The target is a CBM-cenC domain-containing protein from Flammeovirga yaeyamensis.

Target sequence: MGDWETTGKVKLMTKKGSFDGQNHIKLSPNSEATISKTIKLKPNTTYILSAYARLPNSDGKTIYENGWLGVKNYGAGQQPIIKYFKNDWYRQSILFTTGSNANKTLVYFTNKWKKHEVRVDHFELIESPSLKDSSI

Starting antibody Fv, with heavy and light chains each numbered sequentially: VH: EVQLVESGGGLVQPGGSLRLSCAASGFIVSLQIIHWVRQAPGKGLEWVASIFAYFGQTSYADSVKGRFTISADTSKNTAYLQMNSLRAEDTAVYYCARTDLSIGGIGFDYWGQGTLVTVSS VL: DIQMTQSPSSLSASVGDRVTITCRASQSIGNDLAWYQQKPGKAPKLLIYSASTLFSGVPSRFSGSRSGTDFTLTISSLQPEDFATYYCQQTYNSPLEGGTFGQGTKVEIK

Computed backbone of the complex, before any changes:
Amino acid sequence: MGDWETTGKVKLMTKKGSFDGQNHIKLSPNSEATISKTIKLKPNTTYILSAYARLPNSDGKTIYENGWLGVKNYGAGQQPIIKYFKNDWYRQSILFTTGSNANKTLVYFTNKWKKHEVRVDHFELIESPSLKDSSI
Amino acid sequence: EVQLVESGGGLVQPGGSLRLSCAASGFIVSLQIIHWVRQAPGKGLEWVASIFAYFGQTSYADSVKGRFTISADTSKNTAYLQMNSLRAEDTAVYYCARTDLSIGGIGFDYWGQGTLVTVSS
Amino acid sequence: DIQMTQSPSSLSASVGDRVTITCRASQSIGNDLAWYQQKPGKAPKLLIYSASTLFSGVPSRFSGSRSGTDFTLTISSLQPEDFATYYCQQTYNSPLEGGTFGQGTKVEIK
Repeated sequence: MGDWETTGKVKLMTKKGSFDGQNHIKLSPNSEATISKTIKLKPNTTYILSAYARLPNSDGKTIYENGWLGVKNYGAGQQPIIKYFKNDWYRQSILFTTGSNANKTLVYFTNKWKKHEVRVDHFELIESPSLKDSSI
Repeated sequence: EVQLVESGGGLVQPGGSLRLSCAASGFIVSLQIIHWVRQAPGKGLEWVASIFAYFGQTSYADSVKGRFTISADTSKNTAYLQMNSLRAEDTAVYYCARTDLSIGGIGFDYWGQGTLVTVSS
Repeated sequence: DIQMTQSPSSLSASVGDRVTITCRASQSIGNDLAWYQQKPGKAPKLLIYSASTLFSGVPSRFSGSRSGTDFTLTISSLQPEDFATYYCQQTYNSPLEGGTFGQGTKVEIK
């Protein structure tokens, strides 16, 4: 569906746009089920990557490999990830600044949980101001 | 160079209010997580509140919920802690600190110098 | 929720000593643990994040390790500037939900 690629067992719901809450992706356990997209981004530009995710079977206390939102191949820096662990929908974000070559930037969400599903929704990738563009 | 500078500490009576400021330089305050951490005299560190201002997300320790409000003013590149209904146990040095959302791990990588809040009759 | 138990509460050591400080989490937190150094009257400084990754500019005599829910900060050869209080912090709930700090370990000159 669309430009998104999947590995492992993934149930994909129709994505209607950035913030309508109607697009749901279910990532099955025990296969590192992944949804990803390769995107051409502007060089030397700061982006915010965010998603809502929920772990329906989480007790909120057990800390294992969970849902991971990440980005790589943006031409600079480390490859940041953020982990999701709650049994409620909530937003988390990572920040990255592209290098001189960000033509094949990979954004992804992976279920690292062996026992339980992860649900992800409302991916956003937003260009944000850099220090060069700031009045501070 | 990343810097954080707290101000606004002082002596206040129980039940009073105080607003702390955390002026940031070297990064855009709304694009990182800003924390307040306090340390009572002779005691350890206690997380108080955090903000990611870009999406308006905040979190508070149970000990301060309903009394403290964290906020940010992007035009001044400054975060704030509004402290209401102050109690003697709120007496502490208050630090602001940052988490850099662009690294592969989590830590409070830069801290301000701290500002002392004393709640006493 | 997650309690961090730090030991010892204090220790005395000489310059050149190998110093080991431990921190135990009340449940699994993976590698989501940070170590800080604090000198009297100063703010804490980040030493290690993700259990074992040295923060930029931190001397290589500092190292961190994990075994299950037990985390260790090691100073391989204590220097005069290393006399301070050390704190661990669980960072699983971060970045937005700040984590629990250990109660601290004071390293004093013998």

All structures and outcomes here come from computational prediction, and none has been measured.

## Mutant 1: heavy 101, light 93

Q: Is predicted binding lower or higher after heavy Leu101→Ser and light Asn93→Ser?

A: Much lower, so the starting design remains the baseline. Heavy Leu101 in CDR-H3 shares a backbone hydrogen bond with target Leu95, while light Asn93 in CDR-L3 rests against target Phe85. The double serine mutant cannot be placed reliably, and neither substitution can be blamed alone.

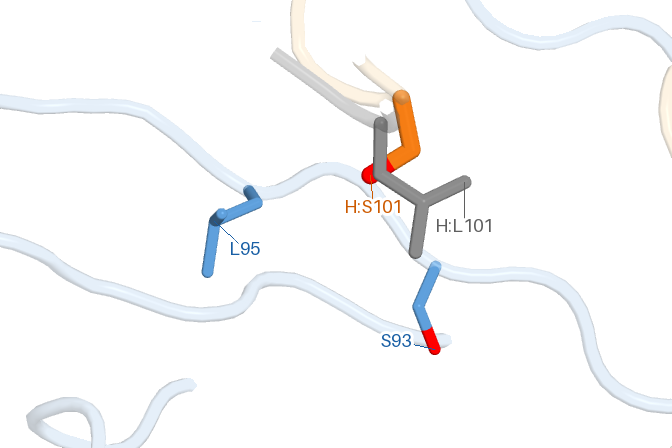
Heavy Leu101→Ser, with the old side chain in gray, the new one in orange, and target Ser93 and Leu95 in blue. Only one of the repeated predictions is pictured each time, with dashes for its possible hydrogen bonds; the description keeps to bonds found in a majority of the models.

## Mutant 2: heavy 27, light 29

Q: If heavy Phe27→Val and light Ile29→Ala were made, would binding suffer?

A: No, it is predicted to improve, and both substitutions enter the baseline. Heavy Phe27 grazes target Leu131 and Ile136, whereas valine grazes only the latter. Light Ala29 settles against target Ile63, which isoleucine hardly reaches.

Elsewhere, heavy Leu101 gains packing against target Leu95, and light Asn93 gains hydrogen bonds to the backbones of target Ile81 and Lys83, although light Tyr92 loses its bond to target Asn66. Smaller side chains may let the loops seat better, but the credit belongs to the pair.

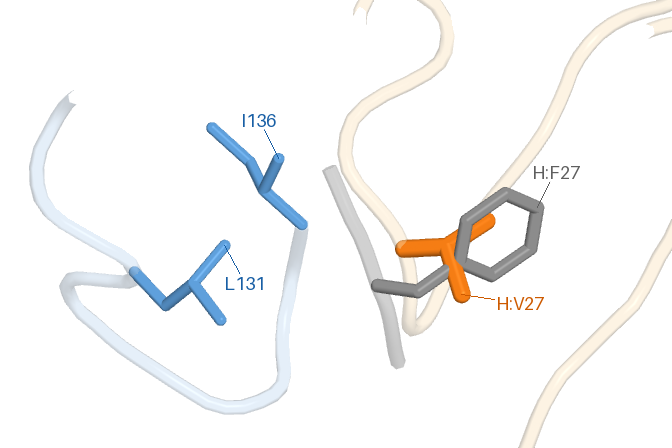
Heavy Phe27→Val beside target Leu131 and Ile136.

## Mutant 3: heavy 54 and 102

Q: How do heavy Tyr54→Asp and heavy Ser102→Asp rate as modifications to binding?

A: Very harmful, by prediction. In the baseline, heavy Tyr54 in CDR-H2 lies against target Ile48, and heavy Ser102 skims target Gln78, Pro80 and Leu95. No trustworthy arrangement emerges for the mutant. Placing charges beside these largely nonpolar residues is plausibly costly, and neither substitution is kept.

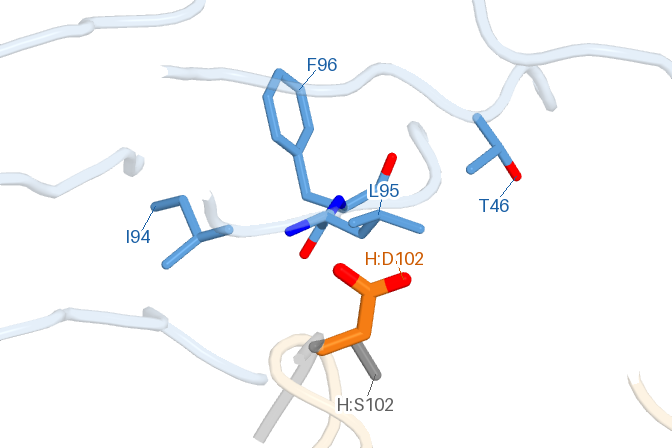
Heavy Ser102→Asp, overlaid on the baseline pose, with target Thr46, Ile94, Leu95 and Phe96.

## Mutant 4: heavy 54

Q: Does heavy Tyr54→Leu improve complementarity with the target?

A: No, modelled binding worsens sharply, and tyrosine stays. With leucine, the antibody's position on the target becomes uncertain. Since leucine is also hydrophobic, the contact with target Ile48 probably depends on the reach or flat shape of the aromatic ring.

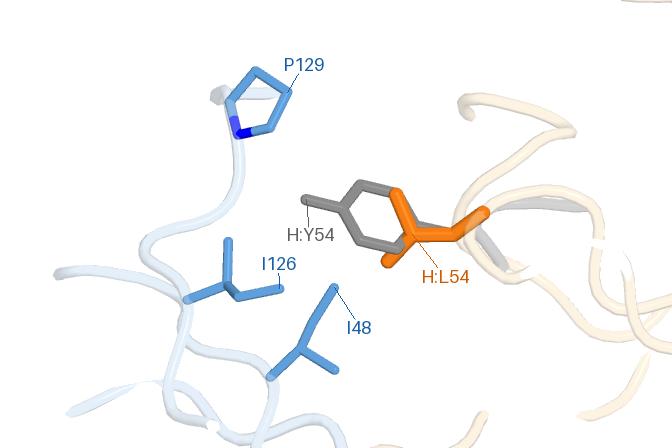
Heavy Tyr54→Leu with target Ile48, Ile126 and Pro129.

## Mutant 5: heavy 102, light 92

Q: Does the mutant with heavy Ser102→Leu and light Tyr92→Val bind less well than the baseline?

A: Yes, far less well in the prediction, so both are dropped. Heavy Leu102 presses against target Leu95 and Phe96, where serine makes little contact. However, light Tyr92 covers target Ile63 and Phe85, and valine merely brushes Ile63. Heavy Ile28 also loses its packing with target Leu131. The missing ring may outweigh the new contacts, though either substitution could be responsible.

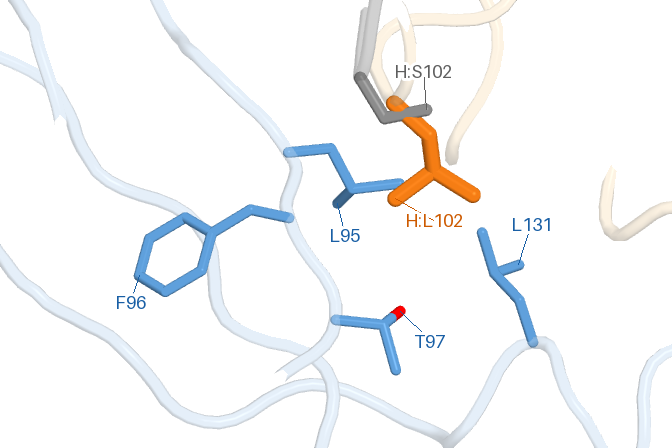
Heavy Ser102→Leu with target Leu95, Phe96, Thr97 and Leu131.

## Mutant 6: heavy 101

Q: After heavy Leu101→Pro, does the antibody bind more or less avidly?

A: Much less avidly, the prediction suggests, and leucine stays. Heavy Leu101 holds target Leu95 through both packing and a backbone hydrogen bond. Proline lacks an amide hydrogen and restricts the backbone, so it could disrupt both, although the mutant's structure is too uncertain to confirm this.

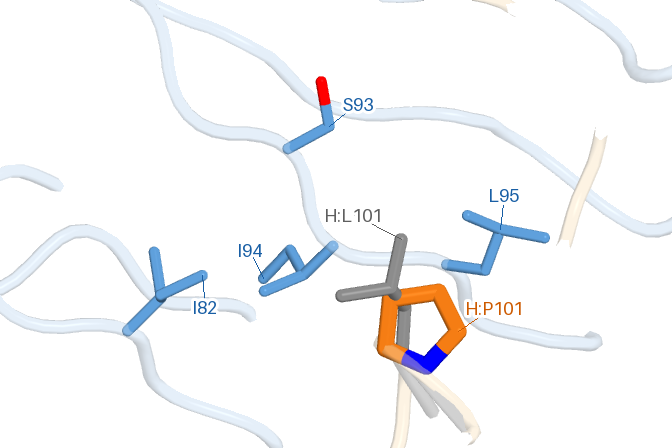
Heavy Leu101→Pro, overlaid on the baseline pose, with target Ile82, Ser93, Ile94 and Leu95.

## Mutant 7: heavy 31

Q: Is computed binding lower or higher after heavy Leu31→Phe?

A: Much lower, and the baseline stands. Heavy Leu31 in CDR-H1 sits against target Ile48, and phenylalanine additionally reaches target Ser128 and Pro129. Yet heavy Leu101 loses its backbone bond with target Leu95, light Gln27 its bond to target Lys61, and light Asp32 its salt bridge with target Lys83. The larger ring may push the wider interface out of alignment.

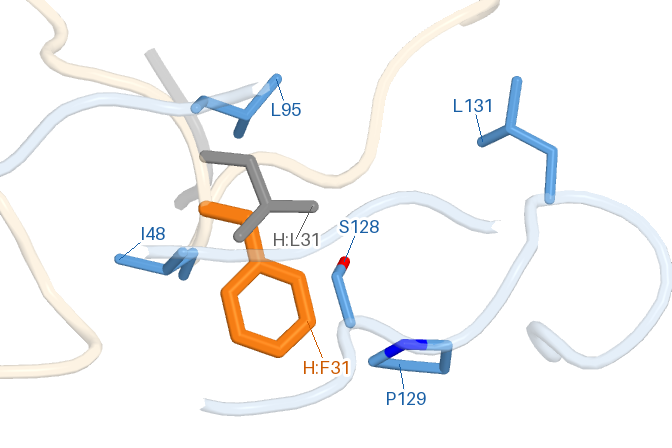
Heavy Leu31→Phe among target Ile48, Leu95, Ser128, Pro129 and Leu131.

## Mutant 8: heavy 102

Q: If heavy Ser102→Arg were made, would binding suffer?

A: Yes, it is expected to suffer, so serine stays. Arginine leans on target Leu95, which serine only skims, and heavy Phe55 gains contact with target Ile48. These contacts do not explain the decline. Aspartate and leucine also appear here in poorer mutants, so a small residue may fit best.

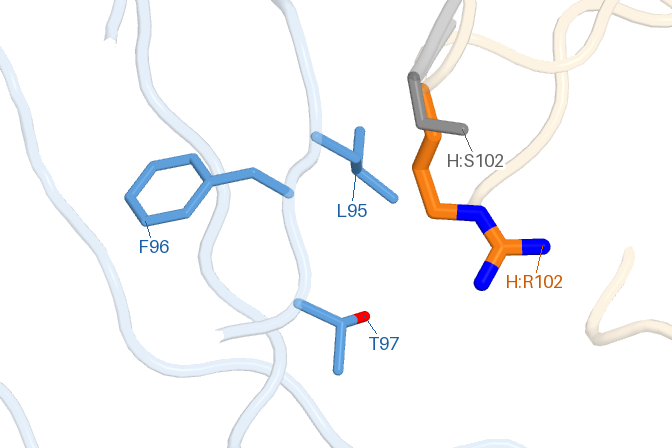
Heavy Ser102→Arg beside target Leu95, Phe96 and Thr97.

## Mutant 9: light 95

Q: How does light Pro95→Asn rate as a modification to binding?

A: Beneficial, by prediction, and it joins the baseline. Light Pro95 in CDR-L3 rests on target Ile82. Asparagine instead lies against target Gln92, hydrogen-bonds to it through its own backbone, and bonds to the backbone of target Ser93. These polar links appear to outweigh the lost proline contact and a lost bond between light Asn93 and target Ile81.

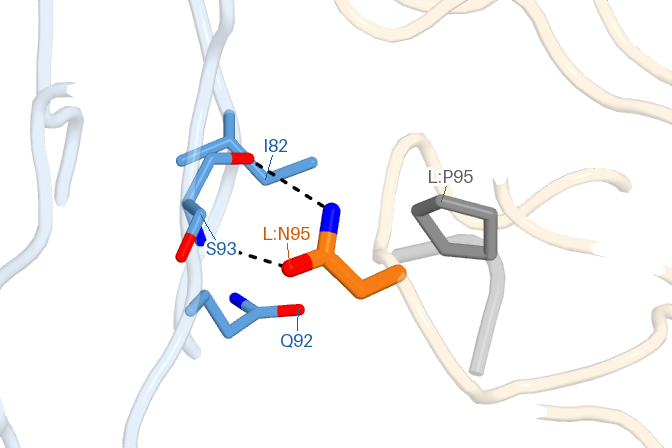
Light Pro95→Asn with target Ile82, Gln92 and Ser93.

## Mutant 10: heavy 57, light 32

Q: Do heavy Gln57→Glu and light Asp32→Leu improve complementarity at the interface?

A: No, predicted binding worsens greatly, and neither is kept. Heavy Gln57 hydrogen-bonds to the backbone of target Arg91, whereas glutamate forms a salt bridge with that arginine and bonds to target Tyr52. In CDR-L1, light Leu32 exchanges the salt bridge with target Lys83 for contact with target Phe85.

The antibody shifts, heavy Tyr54 leaves target Ile48, and light Asn93 loses its backbone bond with target Lys83. One new salt bridge apparently cannot pay for this rearrangement.

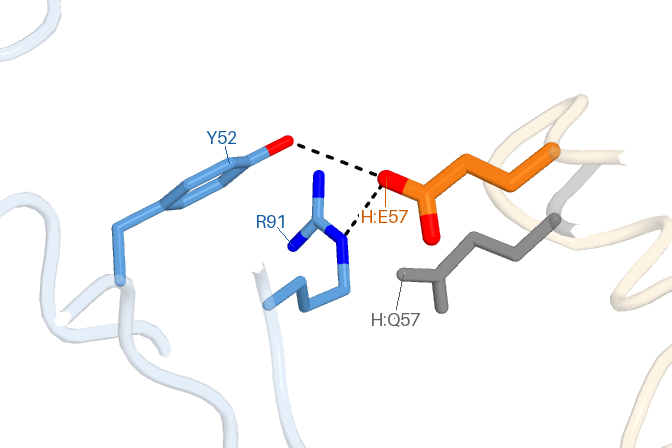
Heavy Gln57→Glu with target Tyr52 and Arg91.

## Mutant 11: light 92 and 94

Q: Does the mutant with light Tyr92→Ser and light Ser94→Asp bind less well than the baseline?

A: Yes, less well as modelled, so the baseline holds. Light Tyr92 and Ser94 both rest on target Phe85, and the serine also hydrogen-bonds to target Gln92. In the mutant, light Ser92 just grazes target Ile63, while light Asp94 forms a salt bridge with target Lys86. Uncovering target Phe85 may cost more than the charge pair returns.

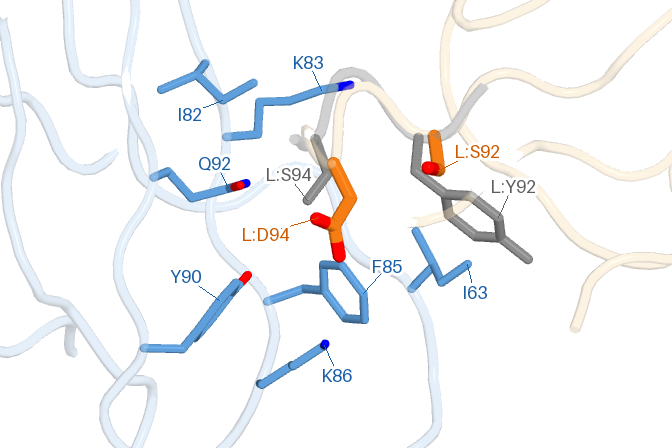
Light Tyr92→Ser and Ser94→Asp with target residues including Ile63, Phe85, Lys86 and Gln92.

## Mutant 12: light 95

Q: After light Asn95→Leu, does the antibody bind more or less avidly?

A: Less avidly, according to the prediction, and asparagine stays. Leucine keeps the backbone bond to target Gln92 and fits against target Ile82, Gln92 and Ser93. Like proline, though, it has no side-chain donor for the backbone of target Ser93, suggesting that this hydrogen bond matters more than extra packing.

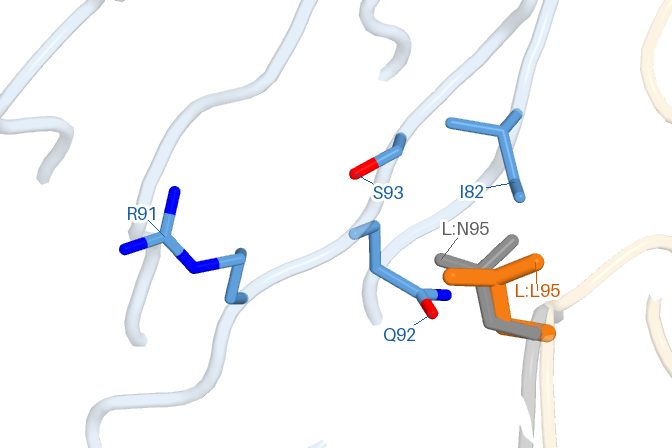
Light Asn95→Leu among target Ile82, Arg91, Gln92 and Ser93.

## Mutant 13: light 32

Q: Is predicted binding lower or higher after light Asp32→Met?

A: Lower, so aspartate is retained. Methionine gives up the salt bridge with target Lys83 for a glancing contact with target Ile63. Light Asn93 also loses its backbone bond to that lysine, as in the mutant containing light Leu32. The negative charge probably helps anchor this region.

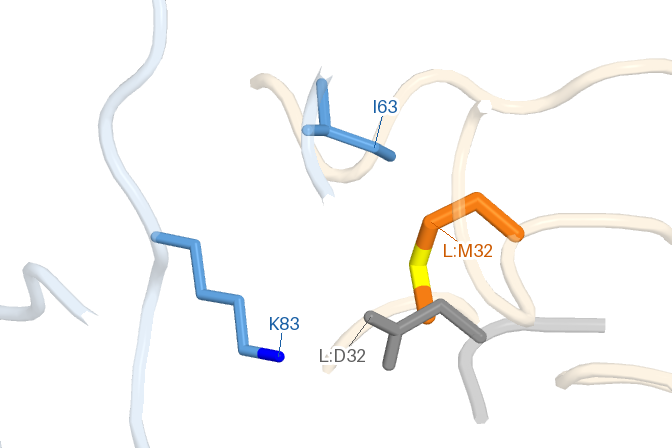
Light Asp32→Met with target Ile63 and Lys83.

## Mutant 14: heavy 28, light 95

Q: If heavy Ile28→Arg and light Asn95→Asp were made, would binding suffer?

A: Yes, computed binding suffers badly, and both are dropped. Heavy Ile28 lies against target Leu131, whereas arginine contacts target Pro129, bonds to the backbone of target Ser130 and forms a salt bridge with target Asp133. Light Asp95 rests on target Ile82 and loses the bonds to target Gln92 and Ser93. Aspartate's lack of a side-chain donor may contribute, but the two effects cannot be separated.

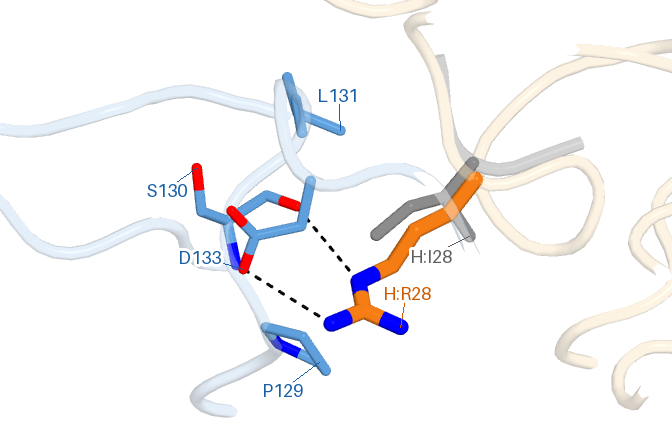
Heavy Ile28→Arg with target Pro129, Ser130, Leu131 and Asp133.

## Mutant 15: light 27 and 93

Q: How do light Gln27→Ser and light Asn93→Glu rate as modifications to binding?

A: Harmful, the prediction indicates, and neither is adopted. Light position 27 makes only faint contact before and after. Light Glu93 replaces asparagine's backbone bond with target Lys83 by a salt bridge to the same residue. Meanwhile, light Ser94 and Asn95 lose their hydrogen bonds to target Gln92, so a disturbed CDR-L3 network is a plausible cause.

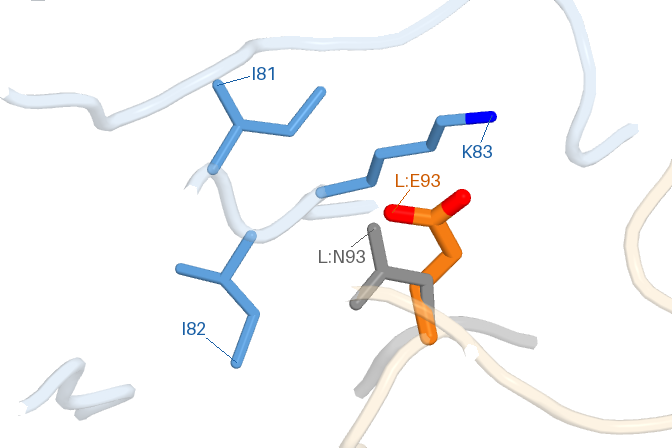
Light Asn93→Glu beside target Ile81, Ile82 and Lys83.

## The resulting design

The best design overall is mutant 9, which carries heavy Phe27→Val, light Ile29→Ala and light Pro95→Asn. It is predicted to bind better than the starting antibody, and its interface is modelled with confidence.

Final sequence: VH: EVQLVESGGGLVQPGGSLRLSCAASGVIVSLQIIHWVRQAPGKGLEWVASIFAYFGQTSYADSVKGRFTISADTSKNTAYLQMNSLRAEDTAVYYCARTDLSIGGIGFDYWGQGTLVTVSS VL: DIQMTQSPSSLSASVGDRVTITCRASQSAGNDLAWYQQKPGKAPKLLIYSASTLFSGVPSRFSGSRSGTDFTLTISSLQPEDFATYYCQQTYNSNLEGGTFGQGTKVEIK

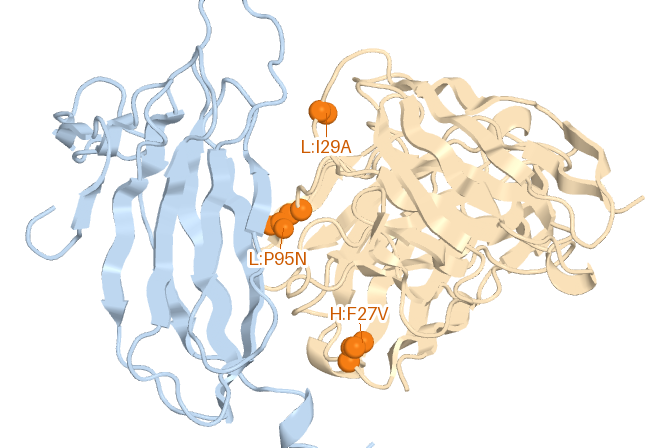
The whole final complex, with the target in pale blue, the antibody in pale orange and side chains that differ from the start as orange spheres.

## What this target wants

On the heavy chain, the predictions favor closely fitted hydrophobic residues: aromatic Tyr54 and medium-sized Leu31 against target Ile48, Ile28 against target Leu131, and Leu101 packed and backbone-bonded to target Leu95. Heavy position 102 fares best as a small serine.

On the light chain, they favor acidic Asp32 at target Lys83 and a neutral hydrogen-bonding Asn95 at target Gln92 and Ser93. Light Asn93 bonds to that same lysine, while light Tyr92 and Ser94 cover target Phe85. Support for these three, for heavy Ile28, and for smaller residues at heavy 27 and light 29 comes only from paired substitutions.

The predictions argue against proline at heavy 101, extra bulk at heavy 31 or 102, and removing the ring at heavy 54 or the charge at light 32. Above all, they favor preserving the backbone hydrogen bonds, since mutants that trade them for more packing or new salt bridges repeatedly fare worse.